Side-chain swaps in a minibinder for UV DNA damage endonuclease

The target is UV DNA damage endonuclease from Cyanophyceae.

Target sequence: MNIHGGKGDRAQRLIQVIQNLPDEIRLRLTLENDEYAYSSEDILEVCHAAQIPMVFDAHHHVIHEQLESYDHPSVALMLAEAQKTWTIPEWQLVHISNGDKSFADPKHSDYIHLMPDCYKTVPWIEVEAKQKELAIAQLRTNWLDSRSIVRC

Starting binder sequence: VDPAHPSLLYPAGGGDVIPSVDGDSIAFAPDENAPPPNPDAEPISRERARELQREARRRINEQ

Modelled complex:
């Protein structure tokens, strides 16, 4: 189960609340960084302290940090740090969306036209696009097939 | 009992598209040959997962 932590001003309290959740909730919980509330660094700290996995959202990160690209160095850095919160690294899940009307729009577009390059090696990508399965099919054709050539 | 993936609801054969708990989005593995995250786990129902998610949000918002 994936959730957001709230208004972004109570990280220590958030840690304590998560640590006291019933096991059937706590053992199935992940936490995601926000566009405006908790930063990715805040959520990374909470996830380490509360021992739950971080779901990194690159779109939220670039909005929160006021970045102009998913390929800003902090995106790859945060992806790597978020992986450390996953006790089973092969289960790492990330989110991606594109802005509907502009790059920084929190509303989701129909398709994904811009992907962080560092997402090519991520185990699982949750796509937050209005066209769902069609958006994934397009990513396989336009993004993953362009990657299938040996690149080092 | 094997642990279940916290966000992906159903075991997938062949590492294809998987529904998330929210049901409004779906996940895929860039590696088409990736093993499914929950190969032998009995999935939690979407209704139960949403109930647990709602309870978590309630507790976080209370303090």
């Amino acid at each position: 189960m994936n959730i957001h932590g709230g208004k972004g001003d109570r990280a220590q309290r958030l840690i304590q609340v998560i640590q006291n959740l019933p096991d059937e909730i706590r053992l199935r919980l992940t936490l995601e960084n926000d566009e405006y509330a908790y930063s990715s660094e805040d959520i990374l700290e909470v996830c380490h302290a509360a021992q739950i996995p971080m779901v990194f959202d690159a779109h939220h990160h670039v909005i929160h940090e006021q970045l102009e690209s998913y390929d800003h160095p902090s995106v790859a850095l945060m992806l790597a740090e978020a992986q450390k919160t996953w006790t089973i690294p092969e289960w790492q899940l990330v989110h991606i969306s594109n802005g509907d009307k502009s790059f920084a729009d929190p509303k989701h577009s129909d398709y994904i036209h811009l992907m962080p390059d560092c997402y090519k090696t991520v185990p699982w990508i949750e796509v937050e696009a209005k066209q769902k399965e069609l958006a994934i099919a397009q990513l396989r054709t336009n993004w993953l097939d362009s990657r299938s050539i040996v690149r080092c | 009992v094997d642990p279940a993936h916290p966000s992906l609801l159903y075991p997938a054969g062949g590492g294809d598209v998987i529904p998330s708990v929210d049901g409004d989005s779906i996940a895929f593995a860039p590696d088409e040959n990736a093993p499914p995250p929950n190969p032998d786990a009995e999935p939690i129902s979407r209704e139960r997962a949403r109930e647990l998610q709602r309870e978590a949000r309630r507790r976080i918002n209370e303090q």

Every structure and binding effect described here is inferred by computation, and none has been observed in an experiment.

Trial 1. How does Glu55Asn/Gln63Met, in the binder's helix and at its tail, compare with the reference, the best design so far (here the starting one)? Prediction: affinity is essentially unchanged. Asn55 rests against the target's Ile25, as the glutamate did. Gln63 hydrogen-bonds to the target's Arg10 and Arg13, whereas Met63 bonds to Arg10 through its backbone and lies against both arginines, Leu14 and Val17. Polar bonding may simply be traded for nonpolar contact, and the reference stays.

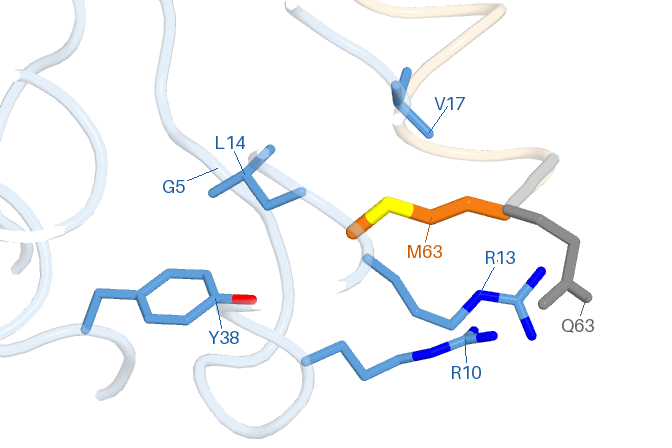
Gln63Met near the target's Arg10, Arg13, Leu14 and Val17, with the old side chain gray, the new one orange and target residues blue. Dashes in these pictures mark polar contacts in a single prediction; the text goes by what most predictions agree on, which may be fewer bonds.

Trial 2. What happens with Gly15Glu/Gln63Leu, in a binder loop and the tail? Prediction: affinity falls, and the binder sits differently. Gly15 grazes the target's Trp124, but Glu15 finds no lasting partner. Leu63 behaves much like the methionine, meeting the target's Arg13, Leu14 and Val17. That resemblance casts suspicion on the loss of a flexible glycine, though the swaps are not separated. Neither is kept.

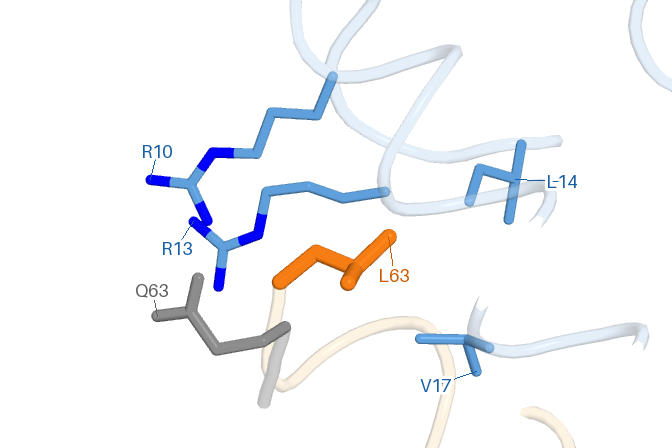
Gln63Leu beside the target's Arg10, Arg13, Leu14 and Val17.

Trial 3. What does Ile44Val do in the loop before the binder's helix? Prediction: affinity holds steady. Both side chains lean on the target's Arg28, so the extra carbon of isoleucine seems to add little. The reference keeps Ile44.

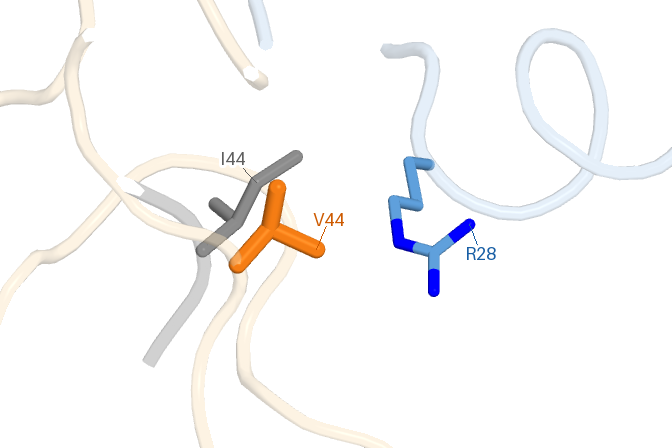
Ile44Val next to the target's Arg28.

Trial 4. How does the binder respond to Pro37Ile/Leu52Val, in a loop and the helix? Prediction: affinity falls, with a different binding arrangement. Pro37 lies against the target's Trp91 and Trp124, while Ile37 ends up by its Arg28, Thr30 and Pro53. The shorter Val52 keeps the target's Glu24 and Ile25 but loses Met1. Proline rings fit well against aromatic faces, so leaving the tryptophans may be costly, but either swap could be responsible. Both are dropped.

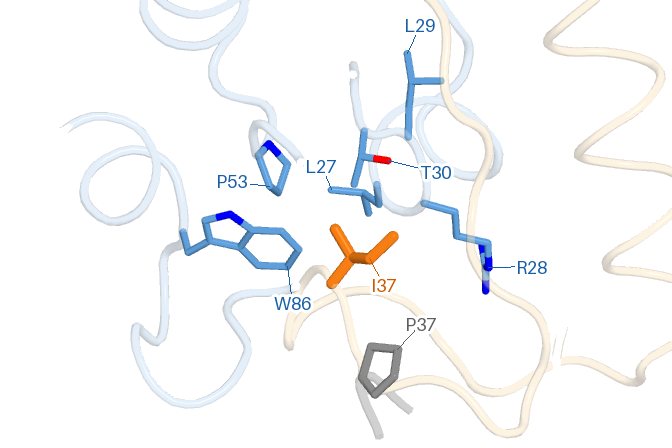
Pro37Ile near the target's Arg28, Thr30 and Pro53, with the old binder laid onto the new pose.

Trial 5. What follows from Leu52Met/Glu55Lys, both in the binder's helix? Prediction: affinity barely moves. Met52 covers the target's Met1, Glu24 and Ile25 just as leucine does, and Lys55 still touches Ile25. Since the charge at 55 is reversed, that contact probably depends on the side chain's carbon stem. The reference stands.

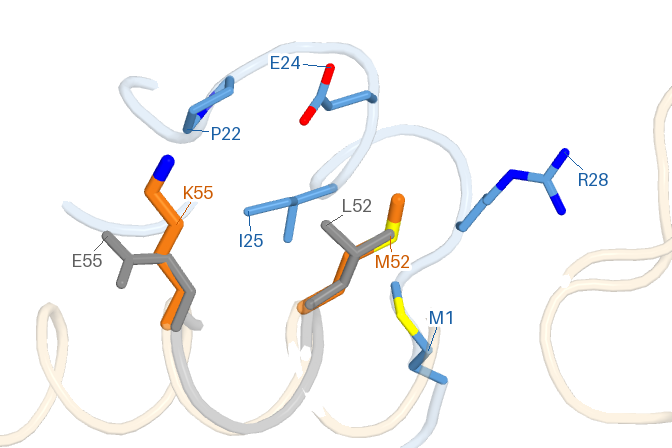
Leu52Met/Glu55Lys beside the target's Met1, Glu24 and Ile25.

Trial 6. What comes of Ser7Tyr/Ala56Ile, in the binder's first strand and helix? Prediction: affinity falls sharply, and the complex cannot be modelled reliably. In the reference, Ser7 hydrogen-bonds to the target's Thr30, and Ala56 lightly brushes its Ile3, Leu21, Ile25 and Leu29. Both swaps add bulk, so crowding is plausible at either site, but the uncertain structure cannot settle it. The pair is discarded.

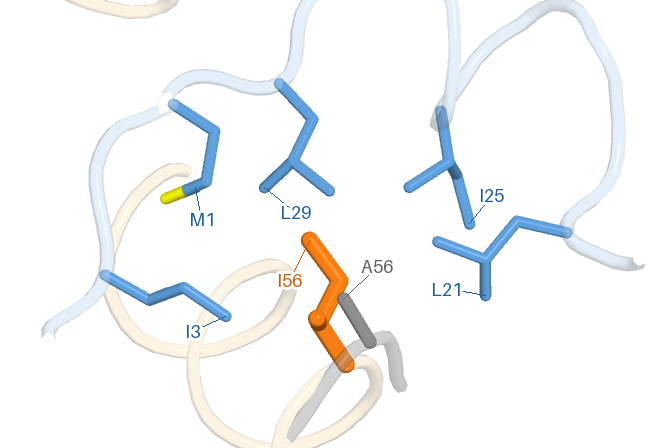
Ala56Ile with the target's Ile3, Leu21, Ile25 and Leu29.

Trial 7. How does Phe28Ser, in the binder's third strand, fare? Prediction: affinity falls, and the binder adopts another placement. Phe28 pairs its backbone with the target's Ile125 and sets its ring among Ile125, Val127, Ile136, Leu139 and Leu144. Ser28 holds no stable contact. A small polar group cannot cover that hydrophobic patch, which likely explains the loss. Phe28 stays.

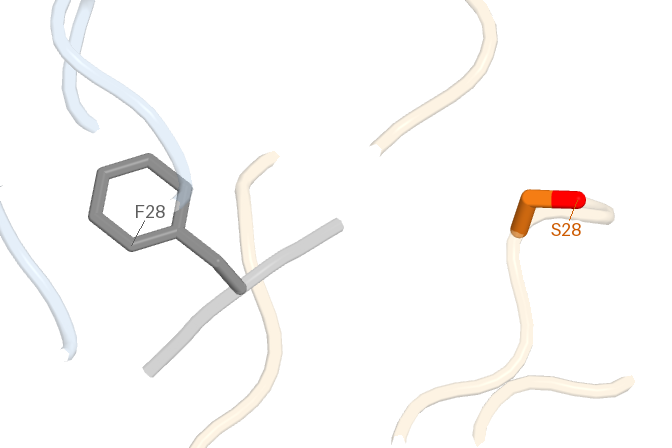
Phe28Ser, with the old binder laid onto the new pose and no target residue close enough to draw.

Trial 8. What is the effect of Leu52Trp in the binder's helix? Prediction: affinity stays about level. The larger ring retains the target's Met1, Glu24 and Ile25 and also reaches Arg28. Meanwhile, binder Ser7 loses its hydrogen bond to target Thr30, and binder Arg48 its salt bridge to target Glu24. Gains and losses may cancel, and the reference is unchanged.

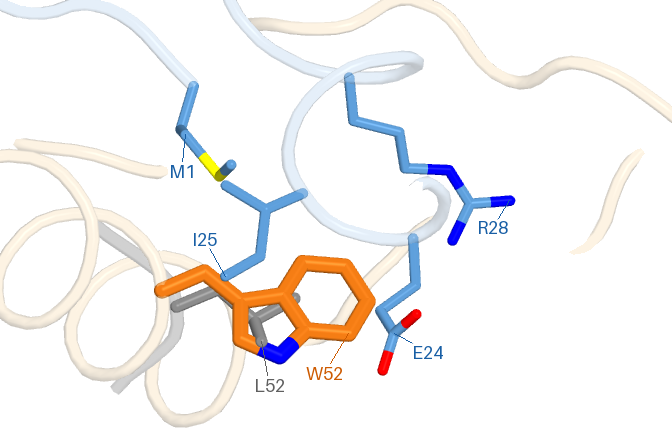
Leu52Trp among the target's Met1, Glu24, Ile25 and Arg28.

Trial 9. What about Ala27Tyr, in the binder's third strand? Prediction: affinity is much the same, though the binder shifts. Tyr27 keeps alanine's contact with the target's Glu126 and adds Leu93. Binder Phe28 gains target Trp143, but binder Pro3 and His5 give up contacts with target Trp91 and Trp86. The ring appears to fit without a net benefit, so it is not adopted.

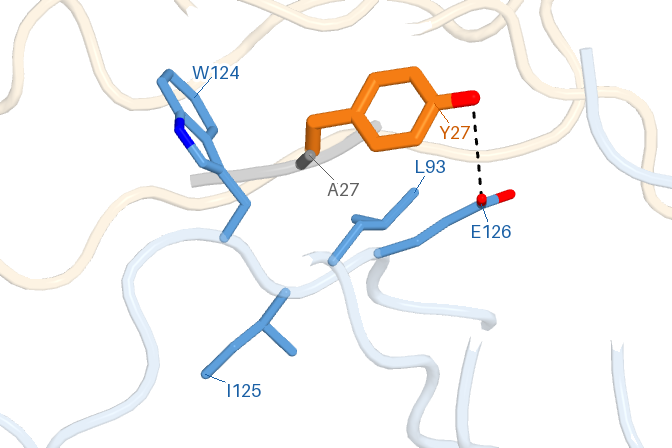
Ala27Tyr near the target's Leu93, Trp124 and Glu126.

Trial 10. Where does Ala56Arg, in the binder's helix, lead? Prediction: affinity falls steeply, and no trustworthy bound structure emerges. Alanine's methyl group faces the target's nonpolar Ile3, Leu21, Ile25 and Leu29, where a long, charged arginine probably finds neither room nor a partner. This lone swap also makes position 56 a credible source of the trouble in trial 6. Ala56 remains.

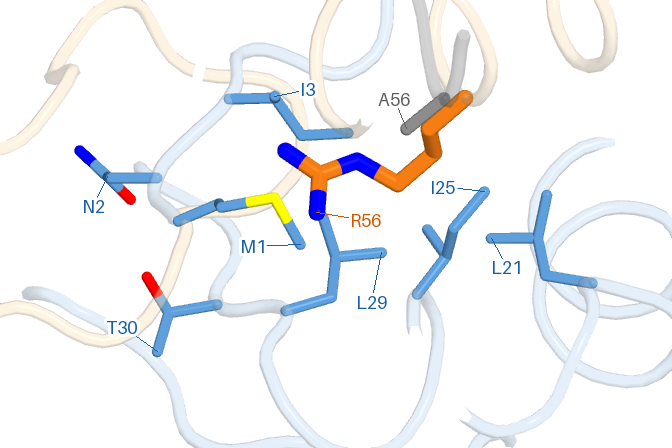
Ala56Arg near the target's Ile3, Leu21, Ile25 and Leu29, with the variant laid onto the earlier design's pose.

Trial 11. What happens with Asn38Leu, in the long loop before the binder's helix? Prediction: affinity rises sharply, and the binder shifts. Old and new side chains alike only skim the target's Trp91, so direct contact does not explain the gain. The binder's N-terminal segment relocates: Pro3 and His5 give up contacts with the target's Trp91 and Trp86, Ala4 meets its Tyr38, and His5 pairs backbones with its Glu32 and hydrogen-bonds to its Asp34. Leucine may favor this arrangement indirectly. This design becomes the reference.

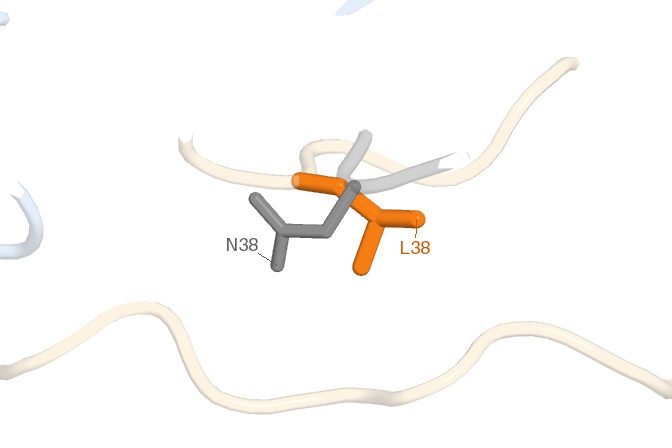
Asn38Leu, with the old binder laid onto the new pose and no target residue near enough to draw.

Trial 12. How does Asp2Pro/Pro6Ile, near the binder's N-terminus, compare? Prediction: affinity rises. Asp2 has no regular partner, whereas Pro2 nestles against the target's Ala37 and Tyr38 and bonds to Tyr38 through its backbone. Ile6 keeps proline's contact with the target's Leu31 and adds Leu29, although binder His5 loses its bond to target Asp34. Proline suits an aromatic neighbor and isoleucine suits a strand, so either could help. Both swaps enter the reference.

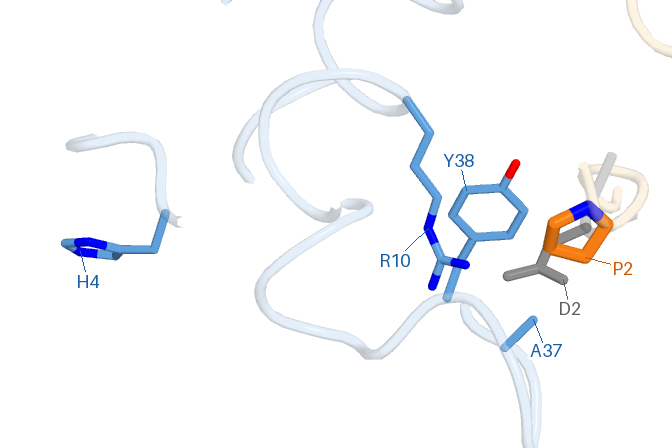
Asp2Pro beside the target's Ala37 and Tyr38.

Trial 13. What does Ser7Leu/Glu42Pro do, in the binder's first strand and long loop? Prediction: affinity falls a long way. Leu7 preserves the backbone bonds to the target's Thr30 but lacks the hydroxyl for serine's side-chain bond. Pro42 retains a backbone bond to the target's Arg28, while binder Ile6 and Ile60 lose target Leu31 and Val17, respectively. Added bulk at 7 or a stiffened loop may be to blame, more than the missing bond, whose loss was tolerated in trial 8. Neither swap is retained.

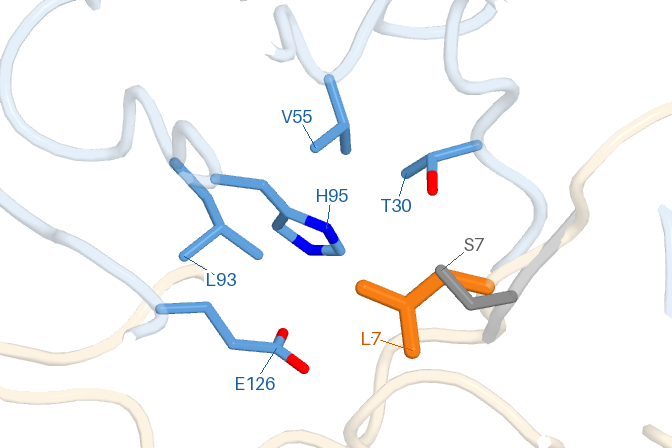
Ser7Leu near the target's Thr30, Leu93, His95 and Glu126.

Trial 14. What results from Leu9Asp, just past the binder's first strand? Prediction: affinity falls heavily. Leu9 pairs its backbone with the target's Arg28 and fits against Thr30 and Trp86. Asp9 sustains none of this, and binder Pro2 also loses contacts with the target's Ala37 and Tyr38. A carboxylate likely prefers water to the tryptophan surface, loosening the whole segment. The reference keeps Leu9.

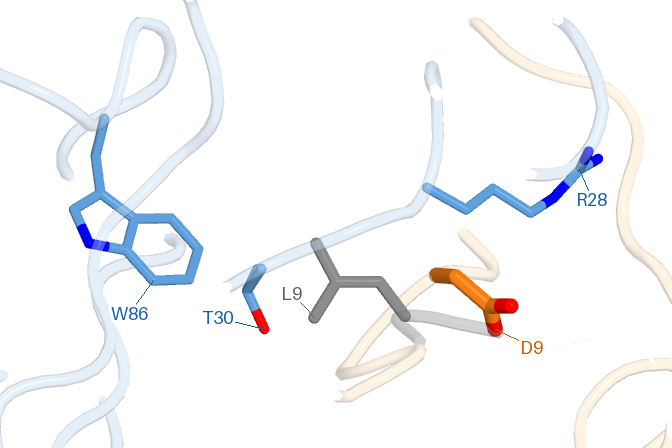
Leu9Asp by the target's Arg28, Thr30 and Trp86.

Trial 15. How does Pro36Ser, in the binder's long loop, turn out? Prediction: affinity shows no real change. Pro36 rests on the target's Trp124, while serine only brushes Trp124 and Trp91. This particular ring contact seems dispensable, but the swap offers no advantage and is left out.

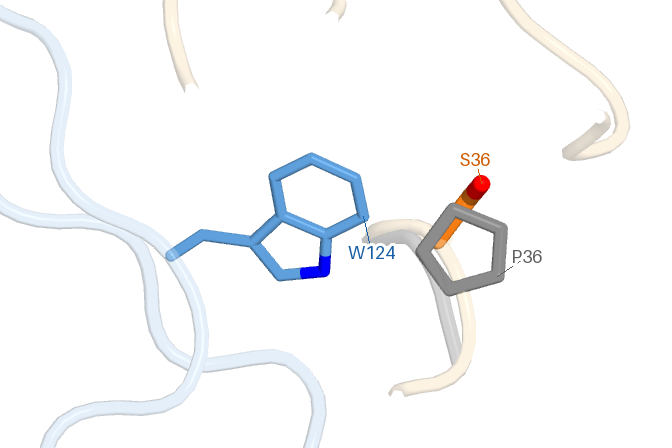
Pro36Ser next to the target's Trp124.

Trial 16. What follows from Glu55Leu/Ala56Leu, side by side in the binder's helix? Prediction: affinity falls by a wide margin. Both original residues touch the target's Ile25. Leu55 loses that contact, while Leu56 reaches Leu21, Ile25 and Leu29, and binder Arg59 comes away from the target's Leu21 and Pro22. Leu56 may prop the helix off the surface, in line with the other enlargements at 56, though Leu55 could contribute. The pair is set aside.

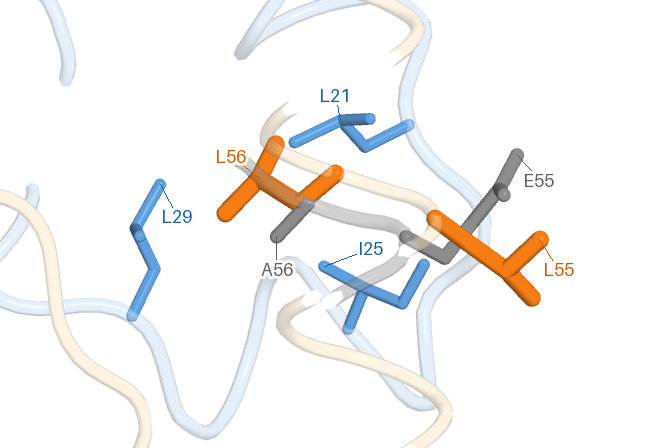
Glu55Leu/Ala56Leu facing the target's Leu21, Ile25 and Leu29.

Trial 17. What is the effect of Pro39Ser, in the binder's long loop? Prediction: affinity rises. Pro39 lies against the target's Arg28, whereas Ser39 makes only glancing contact with its Leu27 and Trp91. Nearby, binder Pro35 settles on target Trp124, and binder Pro36 meets target Glu90 and takes over Pro35's backbone bond to Trp124. Binder Pro37 and Leu38 lose target Trp124 and Trp91, respectively. A freer backbone may let the loop seat itself better. Ser39 joins the reference.

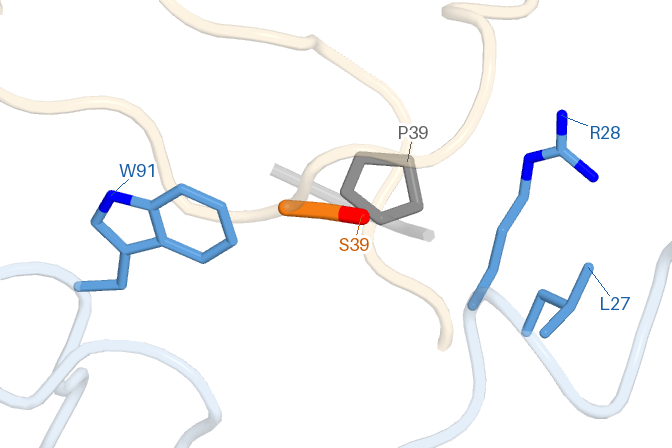
Pro39Ser near the target's Leu27, Arg28 and Trp91.

Trial 18. How does the binder respond to Ala4Met/Ile6Trp, in its N-terminal loop and first strand? Prediction: affinity falls. Met4 extends alanine's contact with the target's Leu14 to Ala11, Leu31, Tyr38, Ile43 and Val46. Trp6 keeps the target's Leu29 but loses Leu31, and binder Pro2 no longer rests on target Tyr38. The larger side chains may compete for space, though neither is tested alone. The reference is retained.

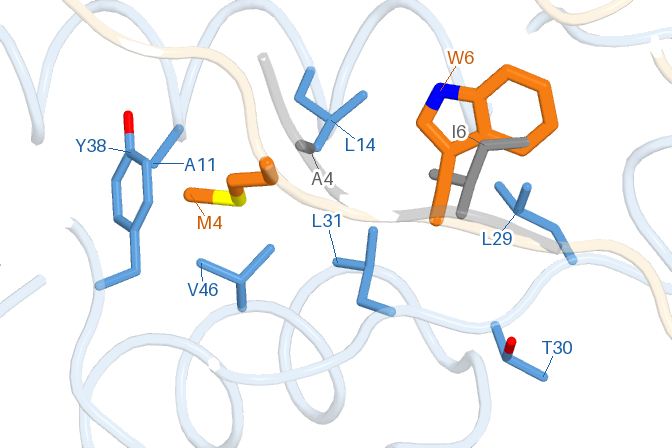
Ala4Met/Ile6Trp among the target's Leu14, Leu29, Leu31 and Tyr38.

Trial 19. What comes of Leu8Tyr/Glu42Asp, in the binder's first strand and long loop? Prediction: affinity falls steeply. Tyr8 keeps leucine's contacts with the target's Arg28 and Leu29, adds Ile25 and hydrogen-bonds to the Glu24 backbone. Asp42 preserves the backbone bond to target Arg28. However, binder Pro2, Ile6 and Ser7 lose interactions with target Tyr38, Leu31 and Thr30, respectively. Tyrosine may push the strand out of place, but a role for Asp42 cannot be excluded. Neither is kept.

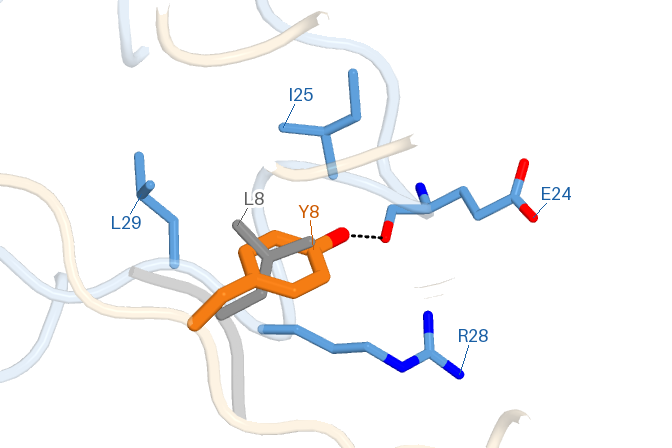
Leu8Tyr beside the target's Glu24, Ile25, Arg28 and Leu29.

The best design overall comes from trial 17 and carries Asp2Pro/Pro6Ile/Asn38Leu/Pro39Ser. Its predicted affinity is far above that of the start, and its interface is modelled with confidence.

Final binder sequence: VPPAHISLLYPAGGGDVIPSVDGDSIAFAPDENAPPPLSDAEPISRERARELQREARRRINEQ

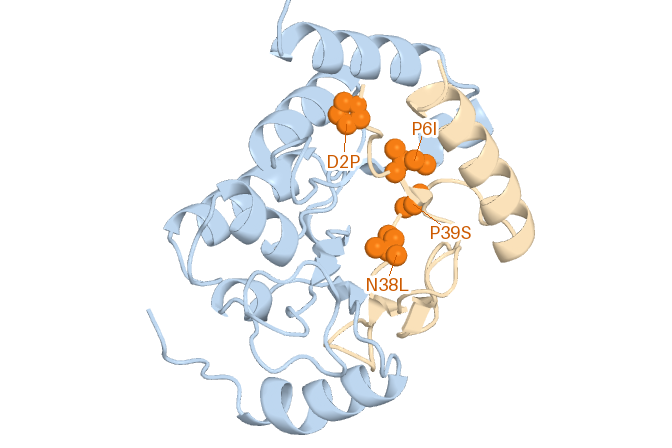
The final complex, with the target pale blue, the binder pale orange and the side chains that differ from the start as orange spheres.

For this target, the predictions favor a binder that pairs its backbone with two target strands. Along target residues 28 to 32, they favor Pro2 reaching Tyr38, medium-sized hydrophobic side chains at binder positions 6, 8 and 9, and a small serine at 7. Only Leu9 in this group is tested alone. Along target residues 125 to 127, binder Ile26 and Phe28 supply the pairing, with the large nonpolar ring of Phe28 covering the patch around Ile136 and Leu139.

In the binder's helix, the predictions favor a small alanine at 56, facing the target's Ile25, while 52 and 55 accept some variety. In the long loop by the target's Trp91 and Trp124, they favor Leu38 and Ser39, apparently for their effect on how the binder sits. They disfavor bulk at 56, a negative charge at 9, a small polar residue at 28 and, less certainly, larger side chains along the first strand, even where these make new contacts.